# Reshaping a nanobody interface on a DUF4367 protein

The target was a DUF4367 domain-containing protein from Clostridiaceae.

Target sequence: MKKNASILLLIALAFTLLACKKDIPEAAYMDFITQLEEMNFSVNAEVTDKDILQGERRWLTVNETEHITVYLYDSGSSMEKDASNIDEGGTGYHNGNDSVEISWVSYPHFYKTDNIIILYVGEDETMIHALEDILGDQFAGYQG

Starting nanobody: EVQLVESGGGLVQAGGSLRLSCVASGISNGPDFLAWYRQPPGNERDWVATIIGEIIVYADSVKGRFTVSRDNAKNTLYLQMNSLEPEDTATYYCWDGSSGIWGQGTLVTVSS

Computed backbone of the complex, before any changes:
């Protein structure tokens, strides 16, 4: 139960903060969705459980086949702090004294703007180009 | 209601491979928070691997040998186990992190 208990504890701690407060700014998130829709992507978004990152997570299904995760933070400062926990290659997350090695089902691409982090895991060049047009260069993950 | 059903366990020789499945029902709305655990005979249940969203994390003892995957259309979590060792002998359980529900388990026996 050594390292395994620590990973479960990190995930469990993230879930203990399900307060019904609506003080997280959503303007950047809504603008991001609008820009995808203006590029003719269909987007179905759901609020979901946190993962190892600290932001509130939105799970987007794009064109019914691709997925994007958006993490929302209460400030740009909070976003930048959590973004700094991600290794440049996107394979490690280091929060305080804890370290987590991440395996991905495909290639991770992390972007950030304002108070949000956007994660696309995949290889679809159309999706990657659209994200770069909206968000600029990725800050972590696979650099083609 | 969340239900998890594991399958694919059996007897295999050391060095062999086996693929476990966990079919989930009642969790089709959103990102899956699923995990594999195992309980060796006479021992406590140990964590094996977790998938949440697109993130997968493995226990050190299985890294490089076990691979988790998910088929969202079938609501199925897989555990591909390669280079099996006798120490991998255990009942393998699927766990849903959002509901806290466990499956009933599937037995894997690795003979030397």
């Amino acid at each position: 139960m050594k390292k395994n208990a620590s990973i479960l504890l990190l995930i469990a701690l993230a879930f203990t903060l399900l307060a019904c407060k609506k003080d997280i700014p959503e303007a950047a998130y809504m603008d991001f969705i609008t820009q995808l829709e203006e590029m003719n992507f269909s987007v179905n978004a759901e609020v979901t459980d946190k993962d190892i990152l600290q932001g509130e997570r939105r799970w987007l299904t794009v064109n019914e086949t691709e997925h994007i995760t958006v993490y929302l933070y209460d400030s740009g400062s909070s976003m930048e702090k959590d973004a700094s926990n991600i290794d440049e290659g996107g394979t490690g997350y280091h929060n305080g004294n804890d370290s987590v090695e991440i395996s991905w089902v495909s290639y991770p691409h992390f972007y950030k703007t304002d108070n949000i982090i956007i994660l696309y895991v995949g290889e679809d060049e159309t999706m990657i180009h659209a994200l770069e047009d909206i968000l600029g260069d990725q800050f972590a993950g696979y650099q083609g | 209601e969340v239900q998890l059903v594991e399958s694919g366990g059996g007897l295999v020789q050391a060095g062999g491979s086996l693929r476990l499945s966990c079919v989930a029902s009642g969790i089709s709305n959103g990102p899956d928070f699923l995990a594999w655990y195992r309980q060796p005979p006479g021992n406590e249940r140990d964590w094996v691997a977790t998938i949440i969203g697109e993130i997968i994390v493995y226990a050190d003892s299985v890294k490089g040998r076990f691979t988790v995957s998910r088929d969202n259309a079938k609501n199925t979590l897989y555990l591909q186990m390669n280079s099996l060792e006798p120490e991998d002998t255990a009942t393998y359980y699927c766990w849903d992190g959002s509901s806290g529900i466990w499956g009933q388990g599937t037995l894997v026996t690795v003979s030397s």

Every structure and every shift in binding described here came from computation, not from measurement.

## CDR1 and CDR2

Round 1 put methionine in place of Phe33, leucine in place of Ile52 and glutamine in place of Glu54 in the nanobody (numbered sequentially along its chain). On the target, Phe33 had touched Ile11, the isoleucine had met Asp51, and Glu54 had rested against Trp59, Val105 and Val121. Predicted affinity decreased, and the starting design remained the running best. No reliable pose emerged to explain why.

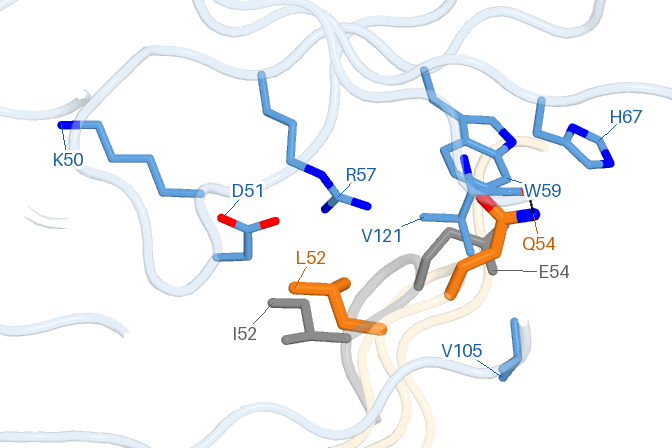
Glutamine in place of Glu54 and leucine in place of Ile52, with old side chains gray, new ones orange, and target residues including Asp51 and Trp59 blue. Here and below, any dashes link polar atoms that lie close in one sampled model; a bond that most other predictions lack is treated as absent in the text.

Round 2 tried leucine in place of Gly30, valine in place of Pro31, tyrosine in place of Thr50 and aspartate in place of Ser98. Gly30's backbone had hydrogen-bonded to target Glu46, and Ser98 to target Asp49. Pro31 had lain against target Thr48 and Trp59, while Thr50 grazed target Ile11. The predicted effect was negative. The pose was uncertain, though an aspartate near Asp49 could have brought charge repulsion.

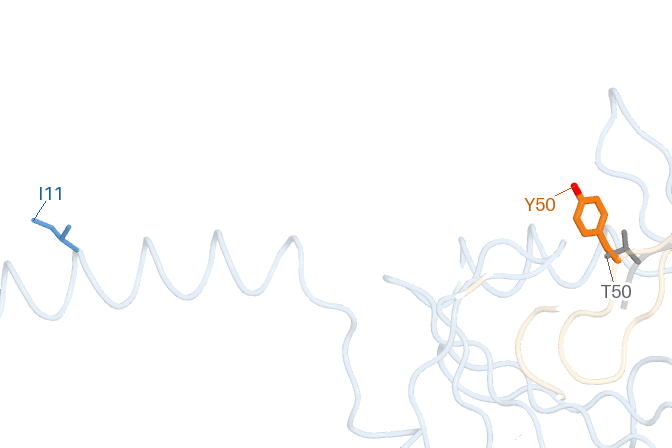
Tyrosine in place of Thr50, with target Ile11.

In round 3 came asparagine in place of Pro31, tyrosine in place of Phe33, leucine in place of Ile55 and threonine in place of Ile56. Ile55 had nestled among the target's Asp51, Ile52, Ile102 and Trp104. Ile56 had touched target Ser103 and Val105, pairing backbones with the serine. This variant was less likely to bind, by the model, and could not be placed firmly enough to show a cause.

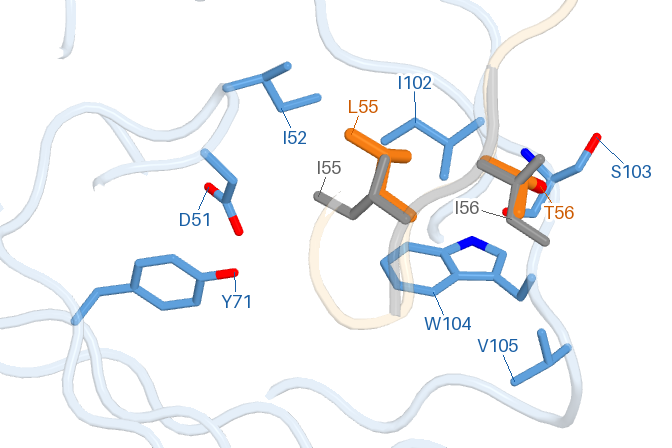
Leucine in place of Ile55 and threonine in place of Ile56, overlaid on the earlier pose beside target Ile102, Ser103 and Trp104.

Round 4 introduced arginine in place of Asn29, glutamate in place of Pro31, arginine in place of Ile52 and aspartate in place of Gly53. Asn29 had only brushed target Glu46, as Gly53 had brushed target Arg57 and Trp59. The set was predicted to destabilize the complex. Four new charges may have been hard to accommodate, but there was no dependable structure to check.

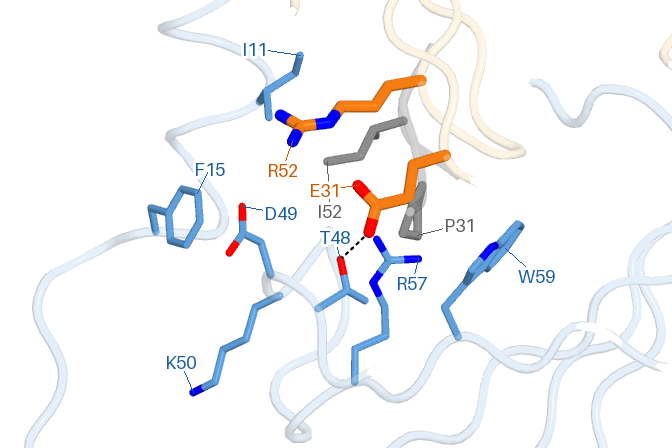
Arginine in place of Ile52 and glutamate in place of Pro31, with target Thr48, Asp49, Arg57 and Trp59.

Round 5 used aromatic rings: phenylalanine in place of Pro31, tryptophan in place of Phe33 and tyrosine in place of Ile56. The outgoing residues' target partners included Trp59, Ile11 and Ser103, respectively. Predicted affinity fell. With the pose unresolved, crowding by the larger side chains was only a possibility.

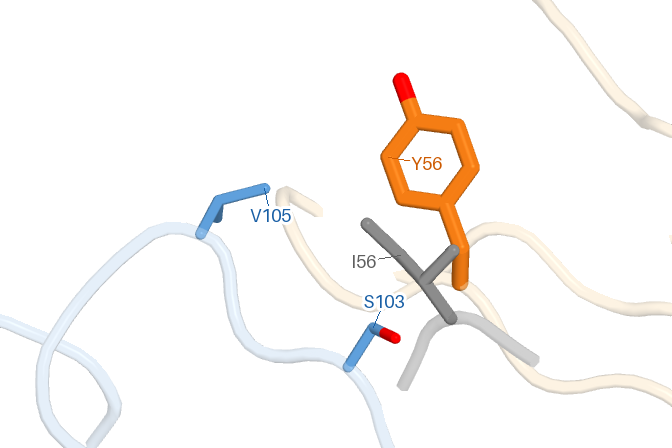
Tyrosine in place of Ile56, beside target Ser103 and Val105.

## CDR2 and the target strand around Ser103

Round 6 placed leucine in place of Glu54, valine in place of Ile55 and phenylalanine in place of Ala59. The first two positions had leaned on target residues including Trp59 and Trp104, whereas Ala59 had scarcely reached target Asn4. The predicted effect was negative. No trustworthy contacts were available, although the shorter valine might have filled its hydrophobic site less well.

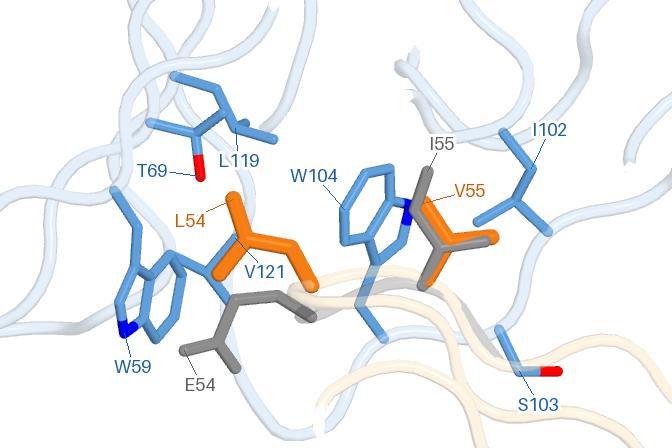
Leucine in place of Glu54 and valine in place of Ile55, overlaid on the earlier pose with target Trp59, Ile102, Trp104 and Val121.

Round 7 combined leucine in place of Gly30, glutamine in place of Phe33, leucine in place of Ile52 and proline in place of Ile55. Their predecessors had contacted target Glu46, Ile11, Asp51 and the patch around Trp104, respectively. By the model, binding became less likely. The nanobody found no convincing placement; proline may have distorted the backbone next to the pairing with target Ser103.

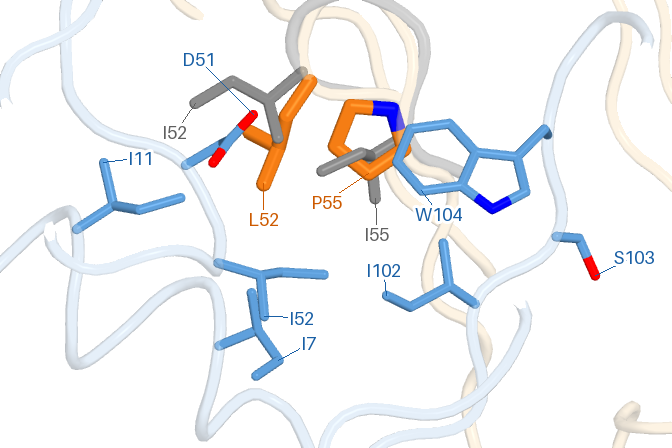
Proline in place of Ile55 and leucine in place of binder Ile52, with target Asp51, Ile102 and Trp104.

Round 8 brought leucine in place of Pro31, methionine in place of Ile55 and leucine in place of Ile56. The proline had touched target Thr48 and Trp59, and the two isoleucines had lined the target stretch from Ile102 to Val105. Predicted affinity increased greatly, and all three substitutions were carried forward in the new running best.

Leu31 made no lasting target contact, while Met55 and Leu56 kept their predecessors' partners. Next door, binder Glu54 gained a backbone-to-backbone hydrogen bond with target Val105. Replacing two isoleucines, which branch close to the backbone, may have let CDR2 settle better along the target strand, but no single substitution could be credited.

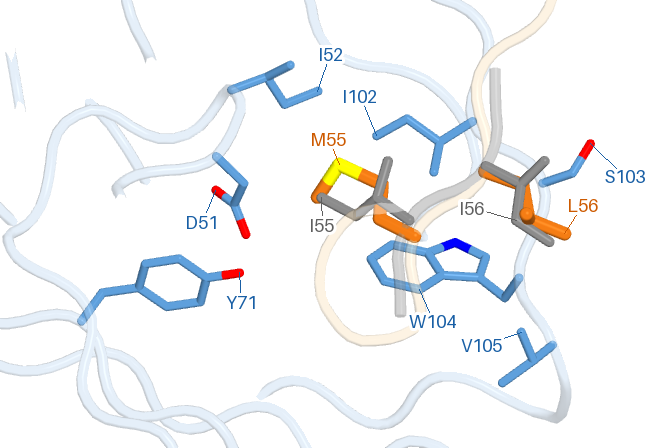
Methionine in place of Ile55 and leucine in place of Ile56, with target Ile52, Ile102, Ser103, Trp104 and Val105.

Round 9 tested threonine in place of Ile52, serine in place of Gly53 and methionine in place of Val57. In the running best, binder Ile52 lay against target Asp51 and Arg57, Gly53 skimmed target Arg57 and Trp59, and Val57 met target Val100. The predicted effect was strongly negative. No clear pose remained, so disturbed nonpolar packing was only a guess at the cause.

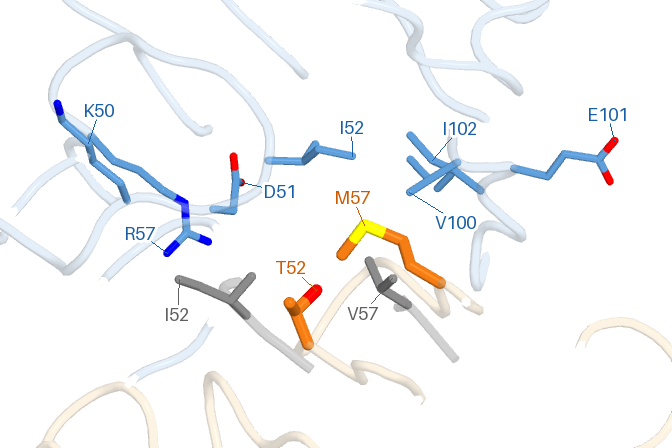
Methionine in place of Val57 and threonine in place of binder Ile52, with target Asp51, Arg57 and Val100.

## The loops facing target Glu46, Asp49 and Arg57

Round 10 put phenylalanine in place of Ile52, leucine in place of Gly53, proline in place of Glu54 and tyrosine in place of Ser98. The first two had sat by target Arg57, and the others had hydrogen-bonded to target Val105 and Asp49. These substitutions were predicted to destabilize the complex substantially.

Phe52 spread over target Asp49, Lys50 and Asp51, Leu53's backbone bonded to target Arg57, and Pro54 kept the Val105 bond. However, Tyr98 only grazed Asp49, and binder Val57 left target Val100. Binder Asp32 also lost the hydrogen bond to target Thr48 and the salt bridge to Arg57 that it made in the running best. The new contacts apparently could not repay these losses.

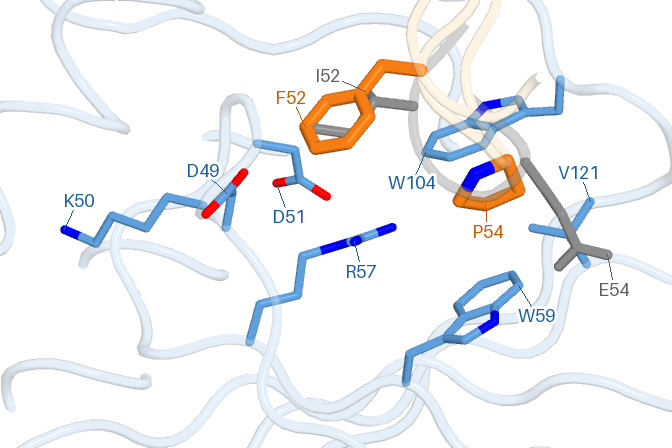
Proline in place of Glu54 and phenylalanine in place of Ile52, with target Asp49, Asp51, Trp59 and Trp104.

Round 11 tried glutamate in place of Asn29, leucine in place of Phe33 and alanine in place of Thr50. Asn29 had brushed target Glu46, Phe33 by now rested on target Asp49, and Thr50 had no consistent partner. Predicted affinity dropped sharply. Glu29 and Ala50 held no steady contacts, Leu33 just reached target Ile11, and binder Asp32 lost its bond to target Thr48. The ring of Phe33 may have helped position its neighbor.

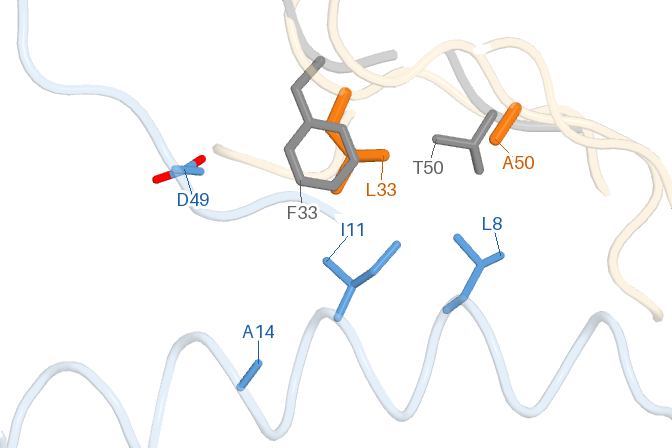
Leucine in place of Phe33 and alanine in place of Thr50, with target Leu8, Ile11 and Asp49.

In round 12 came isoleucine in place of Gly53, phenylalanine in place of Trp95 and phenylalanine in place of Gly97. Only Gly53 had shown even light contact, with target Arg57 and Trp59. The model rated this variant far less likely to bind. Ile53 pressed against both those residues and Phe97 reached target Leu8 and Ile11, but the pose shifted, bringing binder Ile52 onto Ile11 too. Binder Asp32 and Ser98 lost their polar links, suggesting that the added bulk had displaced more valuable contacts.

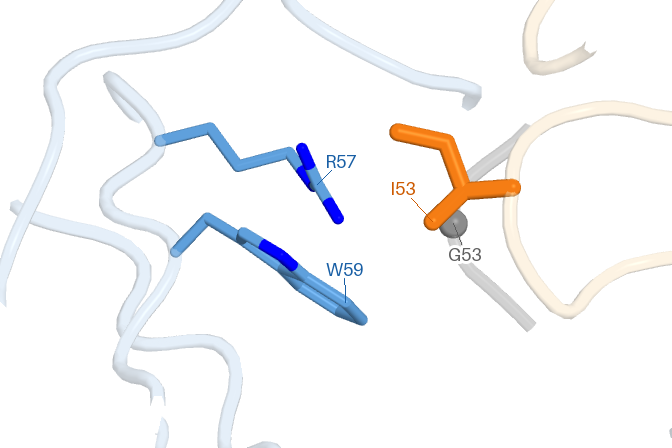
Isoleucine in place of Gly53, beside target Arg57 and Trp59.

Round 13 combined isoleucine in place of Asp32, phenylalanine in place of Gly53, glycine in place of Leu56 and leucine in place of Val57. Asp32 had held target Thr48 and Arg57, with Gly53 nearby, while Leu56 and Val57 had covered target Ser103, Val105 and Val100. A large negative effect was predicted, with no credible pose. Isoleucine cannot form a salt bridge and glycine tends to loosen a strand, so either might have contributed.

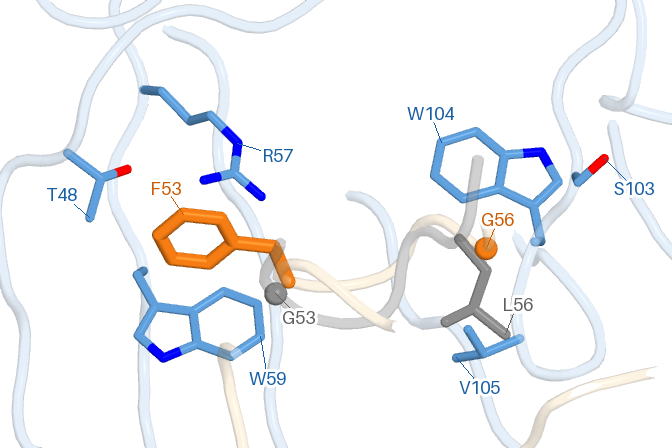
Glycine in place of Leu56 and phenylalanine in place of Gly53, with target Arg57, Trp59, Ser103 and Val105.

Round 14 introduced arginine in place of Asn29, methionine in place of Tyr58 and alanine in place of Gly97. Asn29 and Tyr58 had made glancing contact with target Glu46 and Ser103, respectively, and Gly97 had no regular partner. Predicted affinity decreased steeply. Arg29 lay against Glu46, while Met58 and Ala97 did not engage the target. These small contact changes did not explain so large a loss.

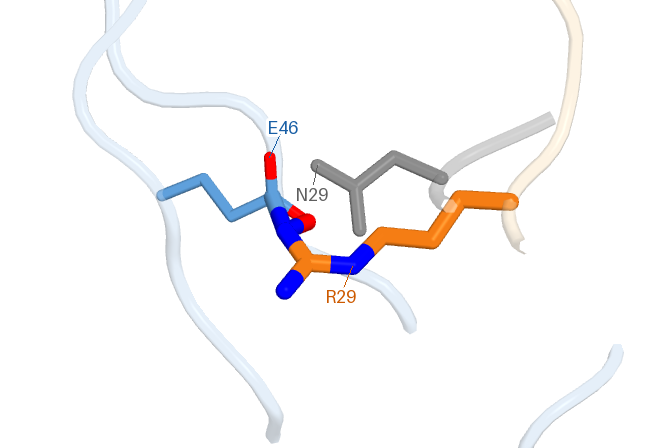
Arginine in place of Asn29 beside target Glu46, with the earlier binder overlaid on the new pose.

Round 15 tested valine in place of Ile52, alanine in place of Gly53, threonine in place of Gly97 and arginine in place of Ser98. Of the old residues, the isoleucine had touched target Asp51 and Arg57, and the serine had bonded to target Asp49. The complex was predicted to be much less stable. Val52 kept only Asp51, Ala53 skimmed Arg57, Thr97 found no partner, and Arg98 touched Asp49 without a salt bridge. The pose moved and binder Asp32 lost both its links, which probably contributed.

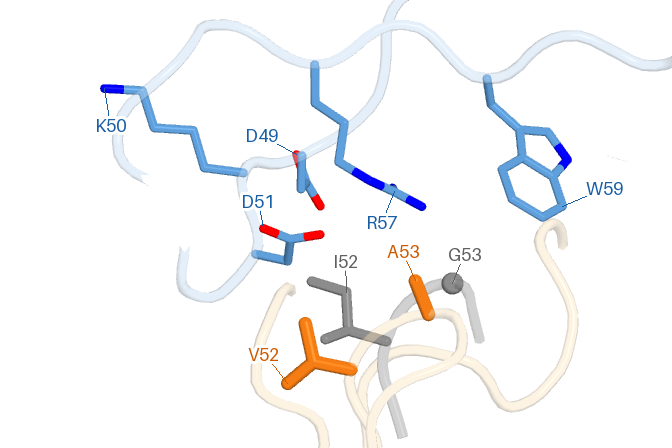
Valine in place of Ile52 and alanine in place of Gly53, with target Asp51, Arg57 and Trp59.

Round 16 brought serine in place of Asn29, arginine in place of Gly30, aspartate in place of Glu54 and glutamine in place of Leu56. Asn29 had grazed target Glu46, and Gly30 no longer had a stable contact. Glu54 and Leu56 had paired backbones with target Val105 and Ser103. The predicted effect was positive, and all four substitutions entered the running best.

Arg30 formed a salt bridge with Glu46 and lay against target Trp59, while Ser29 made no lasting contact. Asp54 and Gln56 preserved the existing packing and backbone bonds. Arginine suits a site where an acid adjoins an aromatic ring, making it a plausible contributor, though it was never tested alone.

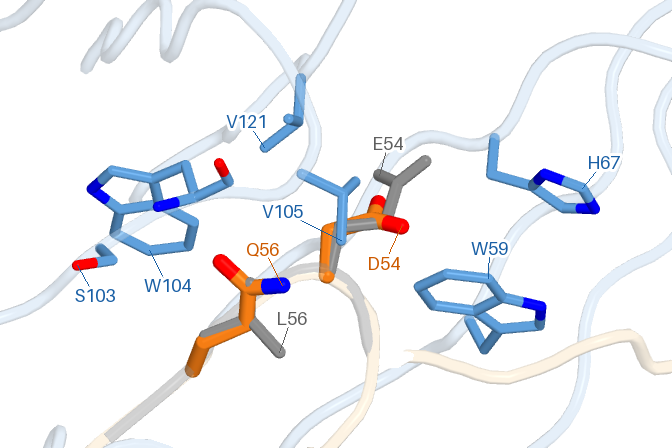
Aspartate in place of Glu54 and glutamine in place of Leu56, with target Trp59, Ser103, Val105 and Val121.

## The whole interface

The best design overall came from round 16, carrying Ser29, Arg30, Leu31, Asp54, Met55 and Gln56. Its interface was modelled with confidence, and its predicted binding was far better than that of the starting nanobody.

Final sequence: EVQLVESGGGLVQAGGSLRLSCVASGISSRLDFLAWYRQPPGNERDWVATIIGDMQVYADSVKGRFTVSRDNAKNTLYLQMNSLEPEDTATYYCWDGSSGIWGQGTLVTVSS

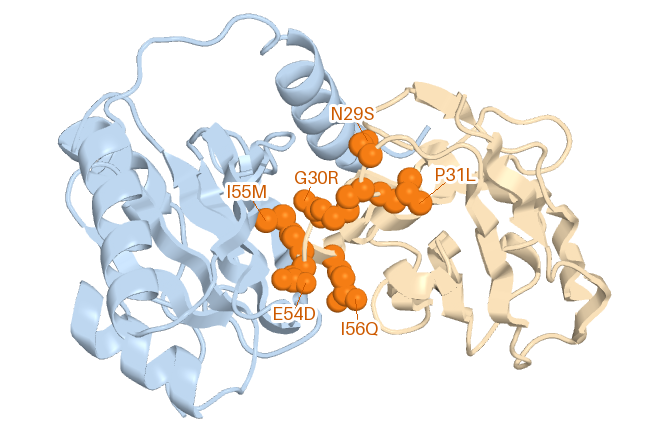
The final complex, with the target pale blue, the binder pale orange and side chains that differ from the start as orange spheres.

The predictions favored a binder whose CDR2 paired backbones with target Val105 and Ser103 through positions 54 and 56. The better designs had an acidic residue at 54 and leucine or glutamine at 56. Between them, flexible, nonpolar Met55 sat against target Ile52, Ile102 and Trp104. Binder Ile52 and Val57 supplied packing on either side.

Around that core, the predictions favored matched polar partners: binder Arg30 with target Glu46, Asp32 with target Thr48 and Arg57, Ser98 with target Asp49, and framework Lys63 with target Glu101. Binder Trp47 added nonpolar contact with the target helix at Ala5 and Leu8.

They disfavored gaining hydrophobic contact at the expense of Asp32's bonds, and every variant that replaced binder Phe33, Ile52, Gly53 or Ser98 fared worse. Because substitutions always came in groups, those individual preferences remained inferences. On balance, the predictions favored keeping position 53 small and adding contacts only where the backbone pairing and polar anchors stayed intact.